# Substitutions in a minibinder against a deaminase domain protein

The target is a CMP/dCMP-type deaminase domain-containing protein from the 50 kb inversion clade.

Target sequence: MKTVMEEINVIKAKDGTVAVASAFAGHKEAIKDRDHKFLRKAIEEAYKGVECEDGGPFGAIIVCNDEIVAASHNMVLRNTDPTAHAEVTVIREACRKLKQIELSECEIYASCEPCPMCFGAIHLSRVKVRSKIWAL

Starting binder sequence: MSPAARLLLYTVQELQNGVFSYEEVKKHVKLGFKWYRKQPKEEYLRTLRFFIKYLKKASKDKKLSKKIRKDVRRIRRLFIKELKEVSQ

Predicted structure:
């Protein structure tokens, strides 16, 4: 069995989660399955944005305590706003819903590599990057 | 490879891994086509040719189940049809 997650060192790069979940002998496989589940949701969101003509196929979700708090896609075309990337949009949505300006207990799954602007938003919000499928 | 092409590649790879269903990948591929029709034609032609070659090799991979190989061939036919339409 080979998945993009095993090949790209996703778990190591942003890793507090790898070190945290030690309840199972299959700990690494359970993290991989969880990442696939959430990444699938980010991908579904990316293509929803294309279907709705909101923007290109770029999606993101934010997960807190194993719950999806926010899911967004590229809104550049819909909003006539070149900064309305999936990552920025989803961070704003999550912060609004949680009434917080920091997302340090949360993870972001994105369907593509964040641009420098989006990495800045990720840094400022302290959300942890889980998805690195775009690194391969 | 562009981010959109990389996402398509991940999607077809998860079909090969049995993680994504044929219907899920078909929907994603068709939406990828919708996006690419709005992009520069030369970039789109390169992407289509890449996937046609990639999926041909994948369809012959004996490590994949017979069902998955059949589904890969079905997805490949979508790319072939699209290439013909885009190339005129």
């Amino acid at each position: 069995m080979k998945t993009v997650m095993e090949e790209i060192n996703v778990i190591k790069a942003k890793d507090g989660t790898v070190a945290v979940a030690s309840a199972f002998a299959g700990h690494k496989e359970a993290i991989k399955d969880r990442d696939h589940k959430f990444l699938r949701k980010a991908i579904e969101e990316a293509y929803k944005g294309v279907e709705c003509e909101d923007g290109g196929p770029f999606g993101a979700i934010i997960v807190c305590n194993d719950e999806i708090v926010a899911a967004s896609h590229n809104m550049v075309l819909r909003n006539t706003d070149p900064t309305a990337h999936a990552e920025v949009t989803v961070i704003r949505e999550a912060c609004r819903k949680l009434k917080q300006i920091e997302l340090s207990e949360c993870e972001i799954y994105a369907s593509c590599e964040p641009c420098p602007m989006c990495f800045g938003a990720i840094h400022l919000s302290r959300v942890k990057v889980r998805s690195k499928i775009w690194a391969l | 490879m562009s981010p959109a092409a990389r996402l398509l590649l991940y999607t077809v790879q998860e079909l090969q891994n049995g993680v994504f269903s044929y219907e899920e990948v078909k929907k994603h591929v068709k939406l990828g086509f919708k996006w690419y029709r709005k992009q520069p034609k030369e970039e789109y032609l390169r992407t289509l040719r890449f996937f046609i070659k990639y999926l041909k090799k994948a369809s012959k991979d004996k490590k994949l189940s017979k069902k998955i190989r059949k589904d890969v061939r079905r997805i490949r036919r979508l790319f072939i049809k699209e290439l013909k339409e885009v190339s005129q």

Every structure and binding effect described here is computed rather than measured.

## 1. Ala4 to Gly, Leu31 to Lys, Lys38 to Gln

Q: Binder Ala4 rests on target Pro57, Leu31 lies against target Tyr47 and Glu51, and Lys38 grazes target Glu53. Do these substitutions loosen the binder's hold?

A: Yes, the predicted hold is reduced, so the start remains the working design. Gly4 hardly reaches Pro57, Lys31 adds a salt bridge to Glu51, Gln38 makes no lasting contact, and the binder shifts. No single substitution can be blamed.

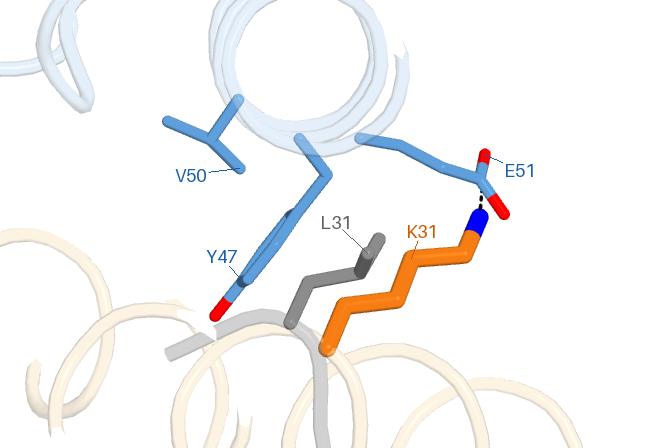
Leu31 to Lys, with the old side chain gray, the new one orange, and target Tyr47, Val50 and Glu51 blue. Here and below, any dashes link polar atoms that lie close in one sampled model; some don't hold up in repeat predictions, and the text doesn't count them.

## 2. Leu31 to Lys

Q: Binder Leu31, in helix 2, meets target Tyr47 and Glu51. Is lysine alone predicted to improve on the working design?

A: No, it is a large step backward. Lys31 keeps both contacts and pairs with Glu51's charge, but the binder shifts. An exposed salt bridge probably cannot replace leucine's hydrophobic fit against the tyrosine ring.

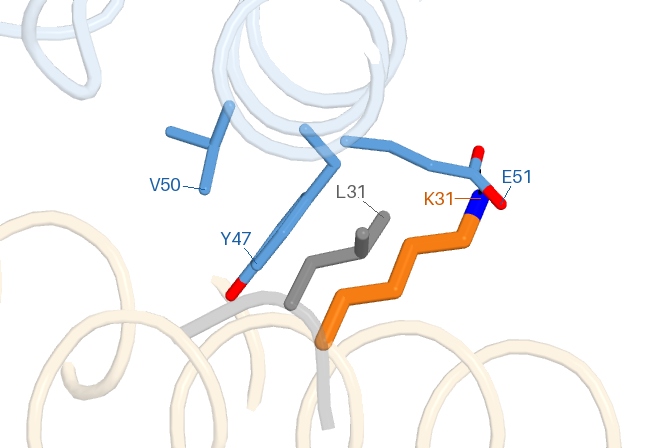
Leu31 to Lys beside target Tyr47, Val50 and Glu51.

## 3. Phe20 to Trp

Q: Phe20, in a binder loop, sits against target Arg40 and Ile43. Is tryptophan likely to strengthen binding?

A: No, it is predicted to be about neutral, and Phe20 stays. Trp20 also reaches target Glu44, but Arg40 loses its hydrogen bond to binder Val19 and its salt bridge to binder Glu24. Gains and losses may cancel.

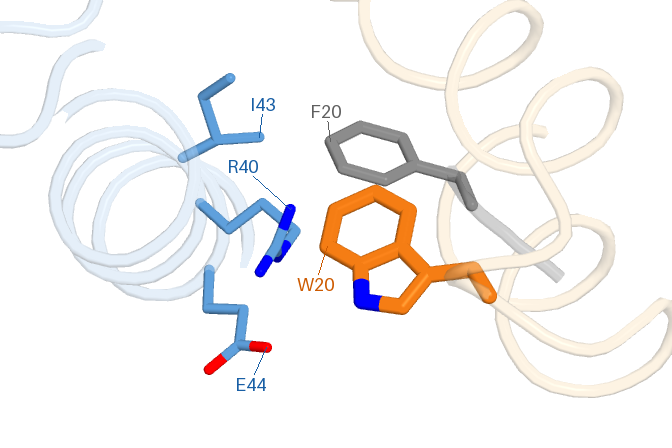
Phe20 to Trp beside target Arg40, Ile43 and Glu44.

## 4. Leu31 to Arg

Q: True or false: with arginine replacing binder Leu31 against target Tyr47 and Glu51, the variant binds less tightly.

A: True, predicted binding is far weaker. Arg31 touches Tyr47 and forms a salt bridge with Glu51, and the binder again shifts. Two positive side chains with the same result suggest that nonpolar packing matters more here than charge pairing.

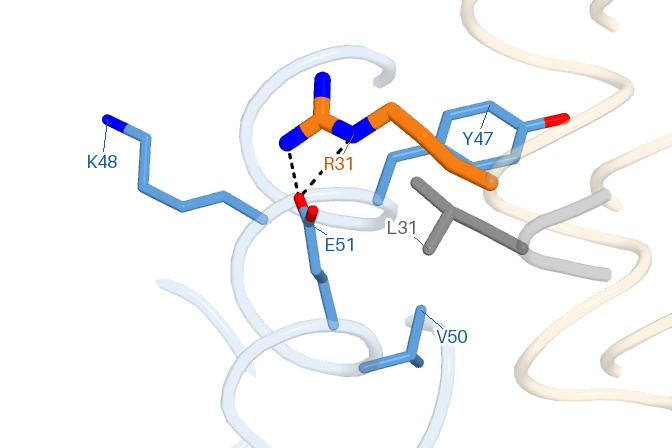
Leu31 to Arg beside target Tyr47, Lys48, Val50 and Glu51.

## 5. Phe20 to Gly, Glu24 to Met, Leu31 to Phe

Q: Binder Phe20 covers target Arg40 and Ile43, Glu24 pairs with that arginine, and Leu31 meets target Tyr47 and Glu51. Does this variant bind better?

A: No, it is predicted to bind far worse, and it cannot be placed reliably on the target. Removing a ring and a charge around Arg40 may cost an anchor, although the bulkier Phe31 could also contribute.

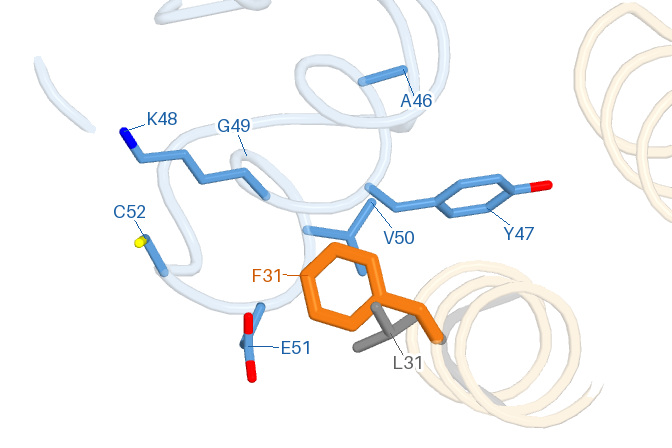
Leu31 to Phe, with the variant overlaid on the earlier pose, near target Tyr47, Val50 and Glu51.

## 6. Arg6 to Leu

Q: Binder Arg6, in helix 1, leans on target Trp134. Is leucine a gain-of-affinity substitution?

A: No, it reduces predicted affinity. Leu6 finds no stable partner, and the binder shifts. Leucine may be too short to reach the tryptophan ring as arginine does.

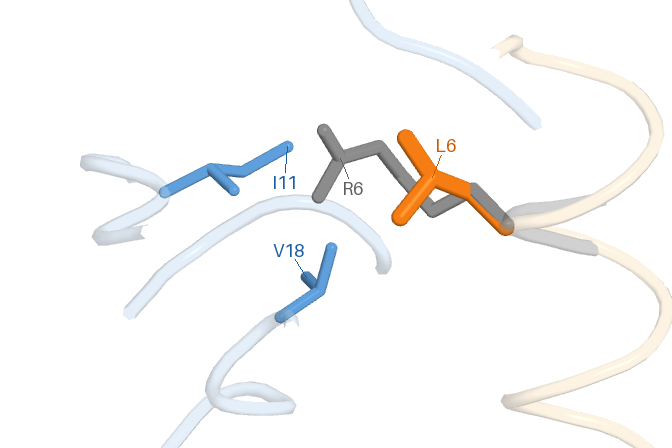
Arg6 to Leu, with the old binder overlaid on the new pose, near target Ile11 and Val18.

## 7. Pro3 to Ser, Gln13 to Leu, Lys27 to Ile

Q: Binder Pro3 touches target Phe58 and Cys112, while binder Gln13 and Lys27 have no regular target partner. Do these substitutions reduce the hold?

A: Yes, the predicted hold is greatly reduced. Ser3 keeps proline's partners, Leu13 and Ile27 stay unengaged, and binder Lys34 and Trp35 lose target Val50. These modest changes do not clearly explain so large a drop.

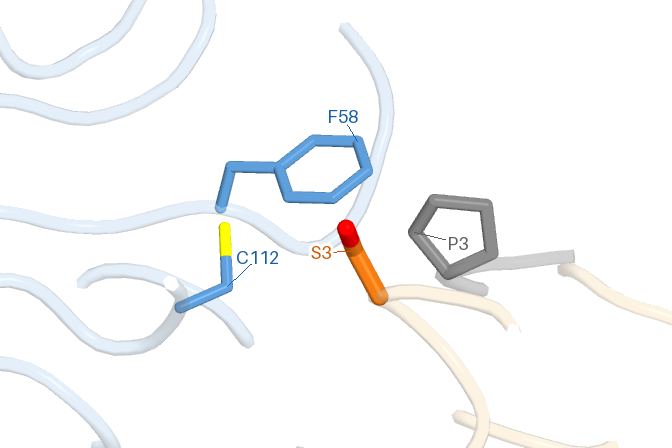
Pro3 to Ser beside target Phe58 and Cys112.

## 8. Leu7 to Trp

Q: Binder Leu7, in helix 1, nestles among target Ile43, Tyr47, Pro57 and Ser111. Is tryptophan predicted to be an improvement?

A: No, it is a major setback. Trp7 retains only Pro57, the binder moves, and its Lys34 loses a salt bridge to target Glu53. The pocket seems too small for the double ring.

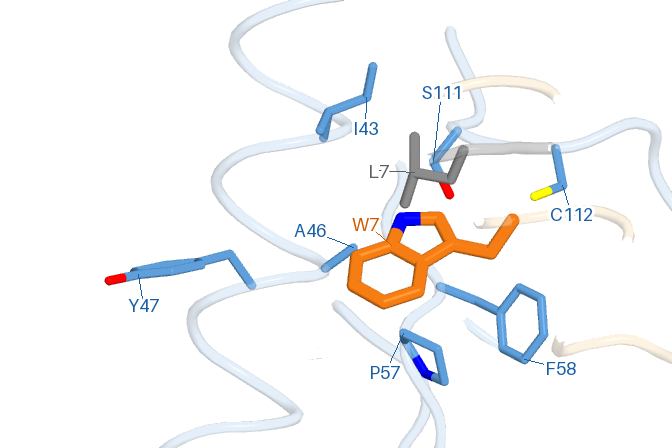
Leu7 to Trp among target Ile43, Tyr47, Pro57 and Ser111.

## 9. Asn17 to Leu

Q: Binder Asn17, late in helix 1, makes no consistent target contact. Is leucine likely to strengthen binding?

A: No, it is predicted to weaken it. Leu17 meets target Leu39, and the binder adopts a different pose. The new hydrophobic contact may favor a placement that suits the rest of the interface less well.

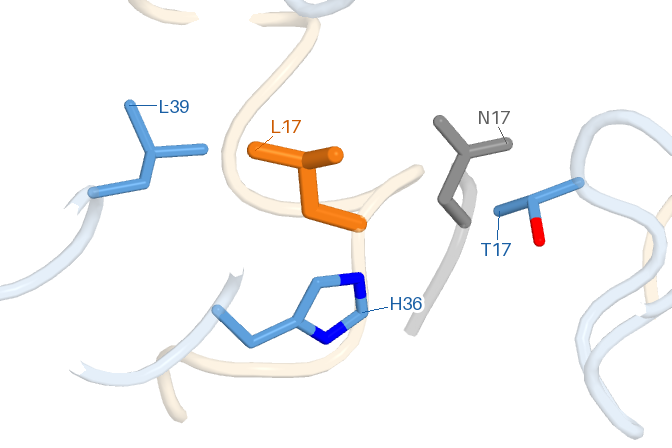
Asn17 to Leu, with the old binder overlaid on the new pose, near target Thr17, His36 and Leu39.

## 10. Leu7 to Thr

Q: True or false: with threonine replacing binder Leu7 among target Ile43, Tyr47, Pro57 and Ser111, the variant binds less tightly.

A: False; it is predicted to bind more tightly and becomes the working design. Thr7 gives up Ile43 but hydrogen bonds to Ser111 and the backbone of Pro57. Binder Tyr10 moves from target Ile43 and Ile133 to Cys112 and Trp134. Threonine's hydroxyl probably satisfies polar groups that leucine merely covers.

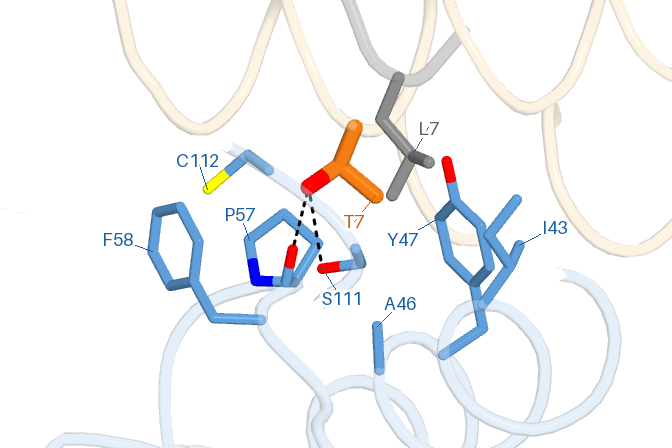
Leu7 to Thr among target Ile43, Tyr47, Pro57 and Ser111.

## 11. Thr7 to Leu, Glu14 to Ala, Asn17 to Lys

Q: Binder Thr7 hydrogen bonds to target Pro57 and Ser111, Glu14 bonds to target His36 and touches Leu39, and Asn17 brushes that histidine. Does this variant bind better?

A: No, modelled binding is far worse. Leu7 regains target Ile43, Ala14 only skims target Trp134, and Lys17 reaches target Leu136. Losing the hydrogen bonds at both positions 7 and 14 is a plausible cause.

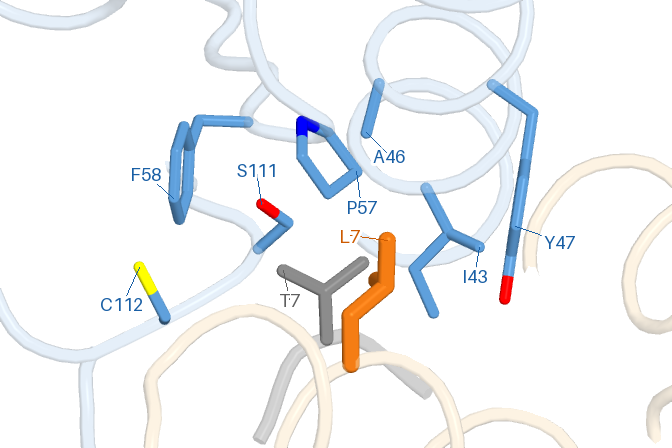
Thr7 to Leu among target Ile43, Ala46, Tyr47 and Pro57.

## 12. Thr7 to Val, His28 to Met, Thr47 to Val

Q: Binder Thr7 bonds to target Pro57 and Ser111, His28 lies on target Glu44 and Tyr47, and the binder's own Thr47, in helix 3, has no stable target contact. Do these substitutions raise affinity?

A: No, computed affinity falls. Val7 contacts target Tyr47, Phe58 and Ser111 without hydrogen bonding, while Met28 adds target Ile43. The missing hydroxyl may be responsible, though this variant does not isolate it.

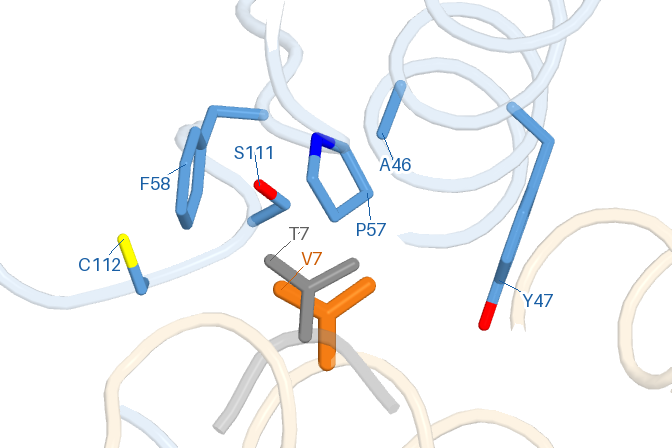
Thr7 to Val among target Tyr47, Pro57, Phe58 and Ser111.

## 13. Gln13 to Arg

Q: Binder Gln13, in helix 1, only just reaches target Leu136. Does arginine reduce the hold?

A: No, the predicted hold becomes firmer, and Arg13 joins the working design. It settles against Leu136, while binder Asn17 gains contact with target His36. The longer side chain probably spans the gap to the end of the target chain more easily.

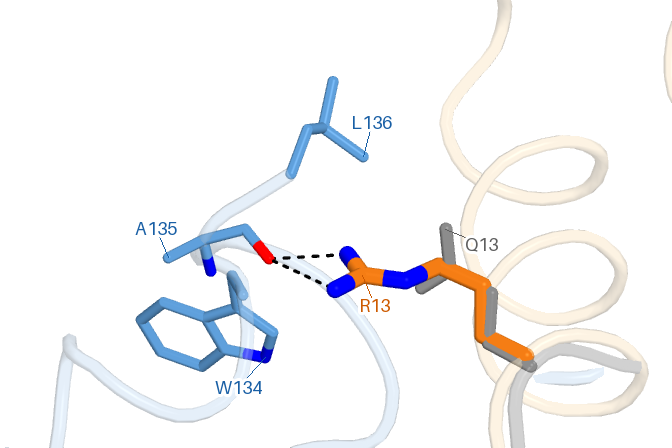
Gln13 to Arg beside target Trp134, Ala135 and Leu136.

## 14. Thr7 to Val

Q: Binder Thr7 touches target Tyr47 and hydrogen bonds to Pro57 and Ser111. Is valine alone predicted to improve on the working design?

A: No, it is a large step backward. Val7 fits against target Tyr47, Phe58, Ser111 and Cys112 but makes neither hydrogen bond. Valine has nearly threonine's shape, with a methyl replacing the hydroxyl, so small size alone appears insufficient.

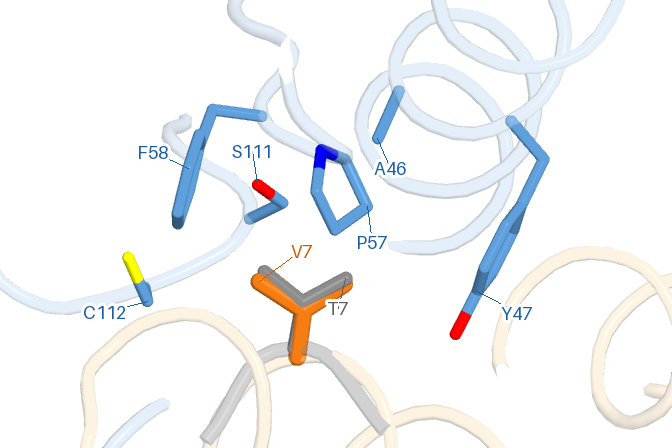
Thr7 to Val among target Tyr47, Phe58, Ser111 and Cys112.

## 15. Arg13 to Trp, Glu14 to Leu, His28 to Trp

Q: Binder Arg13 meets target Leu136, Glu14 bonds to target His36 and touches Leu39, and His28 rests on target Glu44 and Tyr47. Are these substitutions likely to strengthen binding?

A: No, they are predicted to weaken it greatly. The new side chains keep the same neighbors, but the hydrogen bond to His36 disappears, as does one between binder Tyr10 and target Glu113. Added hydrophobic bulk apparently fails to compensate.

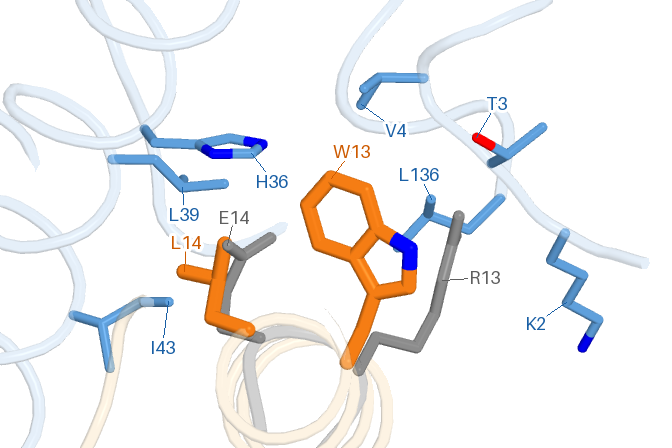
Arg13 to Trp and Glu14 to Leu near target His36, Leu39 and Leu136.

## 16. Trp35 to Tyr

Q: Binder Trp35, in helix 2, covers target Val50, Gly56 and Pro57. True or false: the tyrosine variant binds less tightly.

A: False; predicted binding is roughly equal, and Trp35 stays. Tyr35 loses Val50 but keeps Gly56 and Pro57, suggesting that either flat ring can cover this target loop.

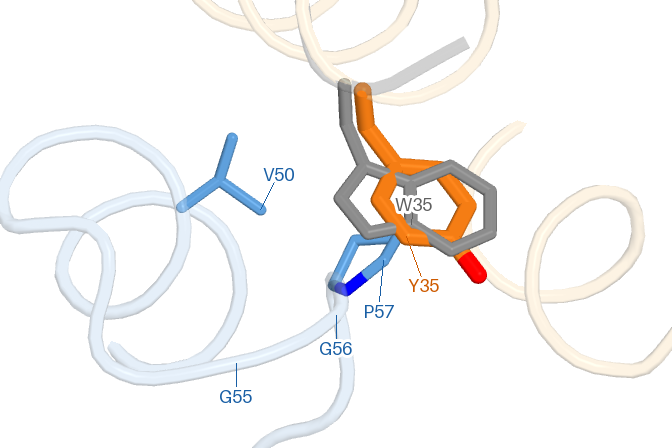
Trp35 to Tyr beside target Val50, Gly55, Gly56 and Pro57.

## 17. Thr7 to Phe

Q: Binder Thr7 sits against target Tyr47, bonded to Pro57 and Ser111. Is binding better with phenylalanine?

A: No, it is predicted to be far worse, and no dependable pose emerges. The ring lacks a hydroxyl and probably overfills the pocket, as tryptophan seems to.

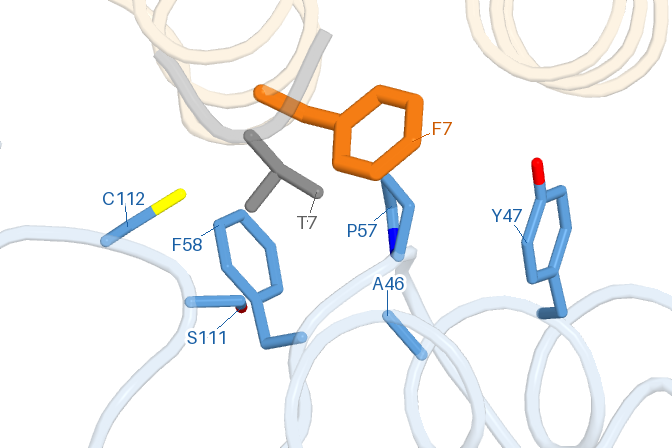
Thr7 to Phe with target Tyr47, Pro57, Phe58 and Ser111.

## 18. His28 to Met, Tyr36 to Met, Val72 to Ile

Q: Binder His28 touches target Glu44 and Tyr47, while binder Tyr36 (helix 2) and Val72 (helix 4) make no sustained target contact. Do these substitutions raise affinity?

A: Yes, predicted affinity improves, and all three are kept. Met28 adds target Ile43, while Met36 and Ile72 remain off the interface. Binder Lys27 gains a salt bridge to target Glu51, Leu31 reaches target Val50, and Trp35 reaches target Leu77, though Asn17 loses target His36. Flexible methionine may fit the nonpolar patch better, but the other substitutions could help by adjusting the binder's helices.

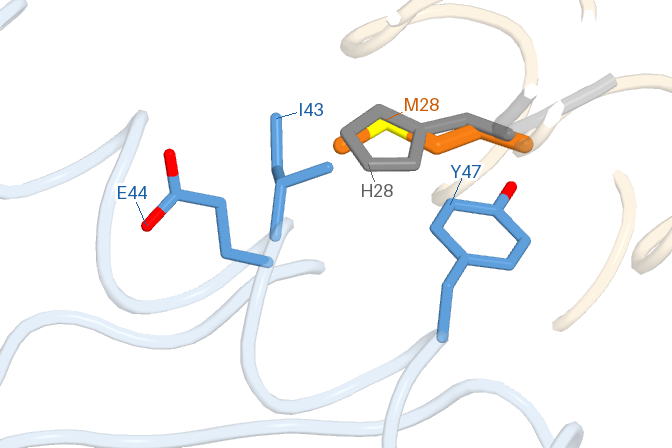
His28 to Met beside target Ile43, Glu44 and Tyr47.

## What this target wants from a binder

The best design is variant 18, predicted to bind far better than the start. It carries Leu7 to Thr, Gln13 to Arg, His28 to Met, Tyr36 to Met and Val72 to Ile.

Final sequence: MSPAARTLLYTVRELQNGVFSYEEVKKMVKLGFKWMRKQPKEEYLRTLRFFIKYLKKASKDKKLSKKIRKDIRRIRRLFIKELKEVSQ

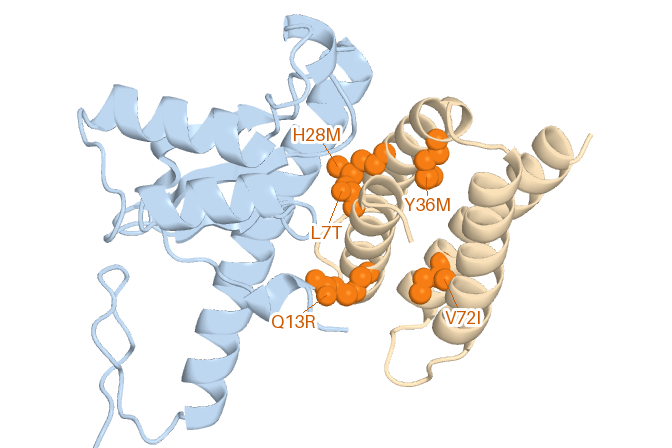
The final complex, with the target pale blue, the binder pale orange, and side chains that differ from the start as orange spheres.

In binder helix 1, the predictions favor threonine at position 7, small and able to hydrogen bond to target Ser111 and the Pro57 backbone. They also favor arginine at 13, which in the final model bonds to the backbone of target Ile133. Binder Arg6 and Tyr10 make polar contacts with target Glu113, as binder Glu14 does with target His36.

In the loop and helix 2, the favored contacts are largely nonpolar: an aromatic ring at 20 against target Arg40 and Ile43, leucine at 31 on target Tyr47, and tryptophan or tyrosine at 35 over target Gly56 and Pro57. Methionine at 28 fits this pattern but is never tested alone. Binder Glu24, Lys27 and Lys34 add salt bridges to target Arg40, Glu51 and Glu53, respectively.

The predictions disfavor bulky or purely hydrophobic residues at 7, positive charge at 31, leucine at 6 or 17, and combinations that trade existing hydrogen bonds for hydrophobic bulk.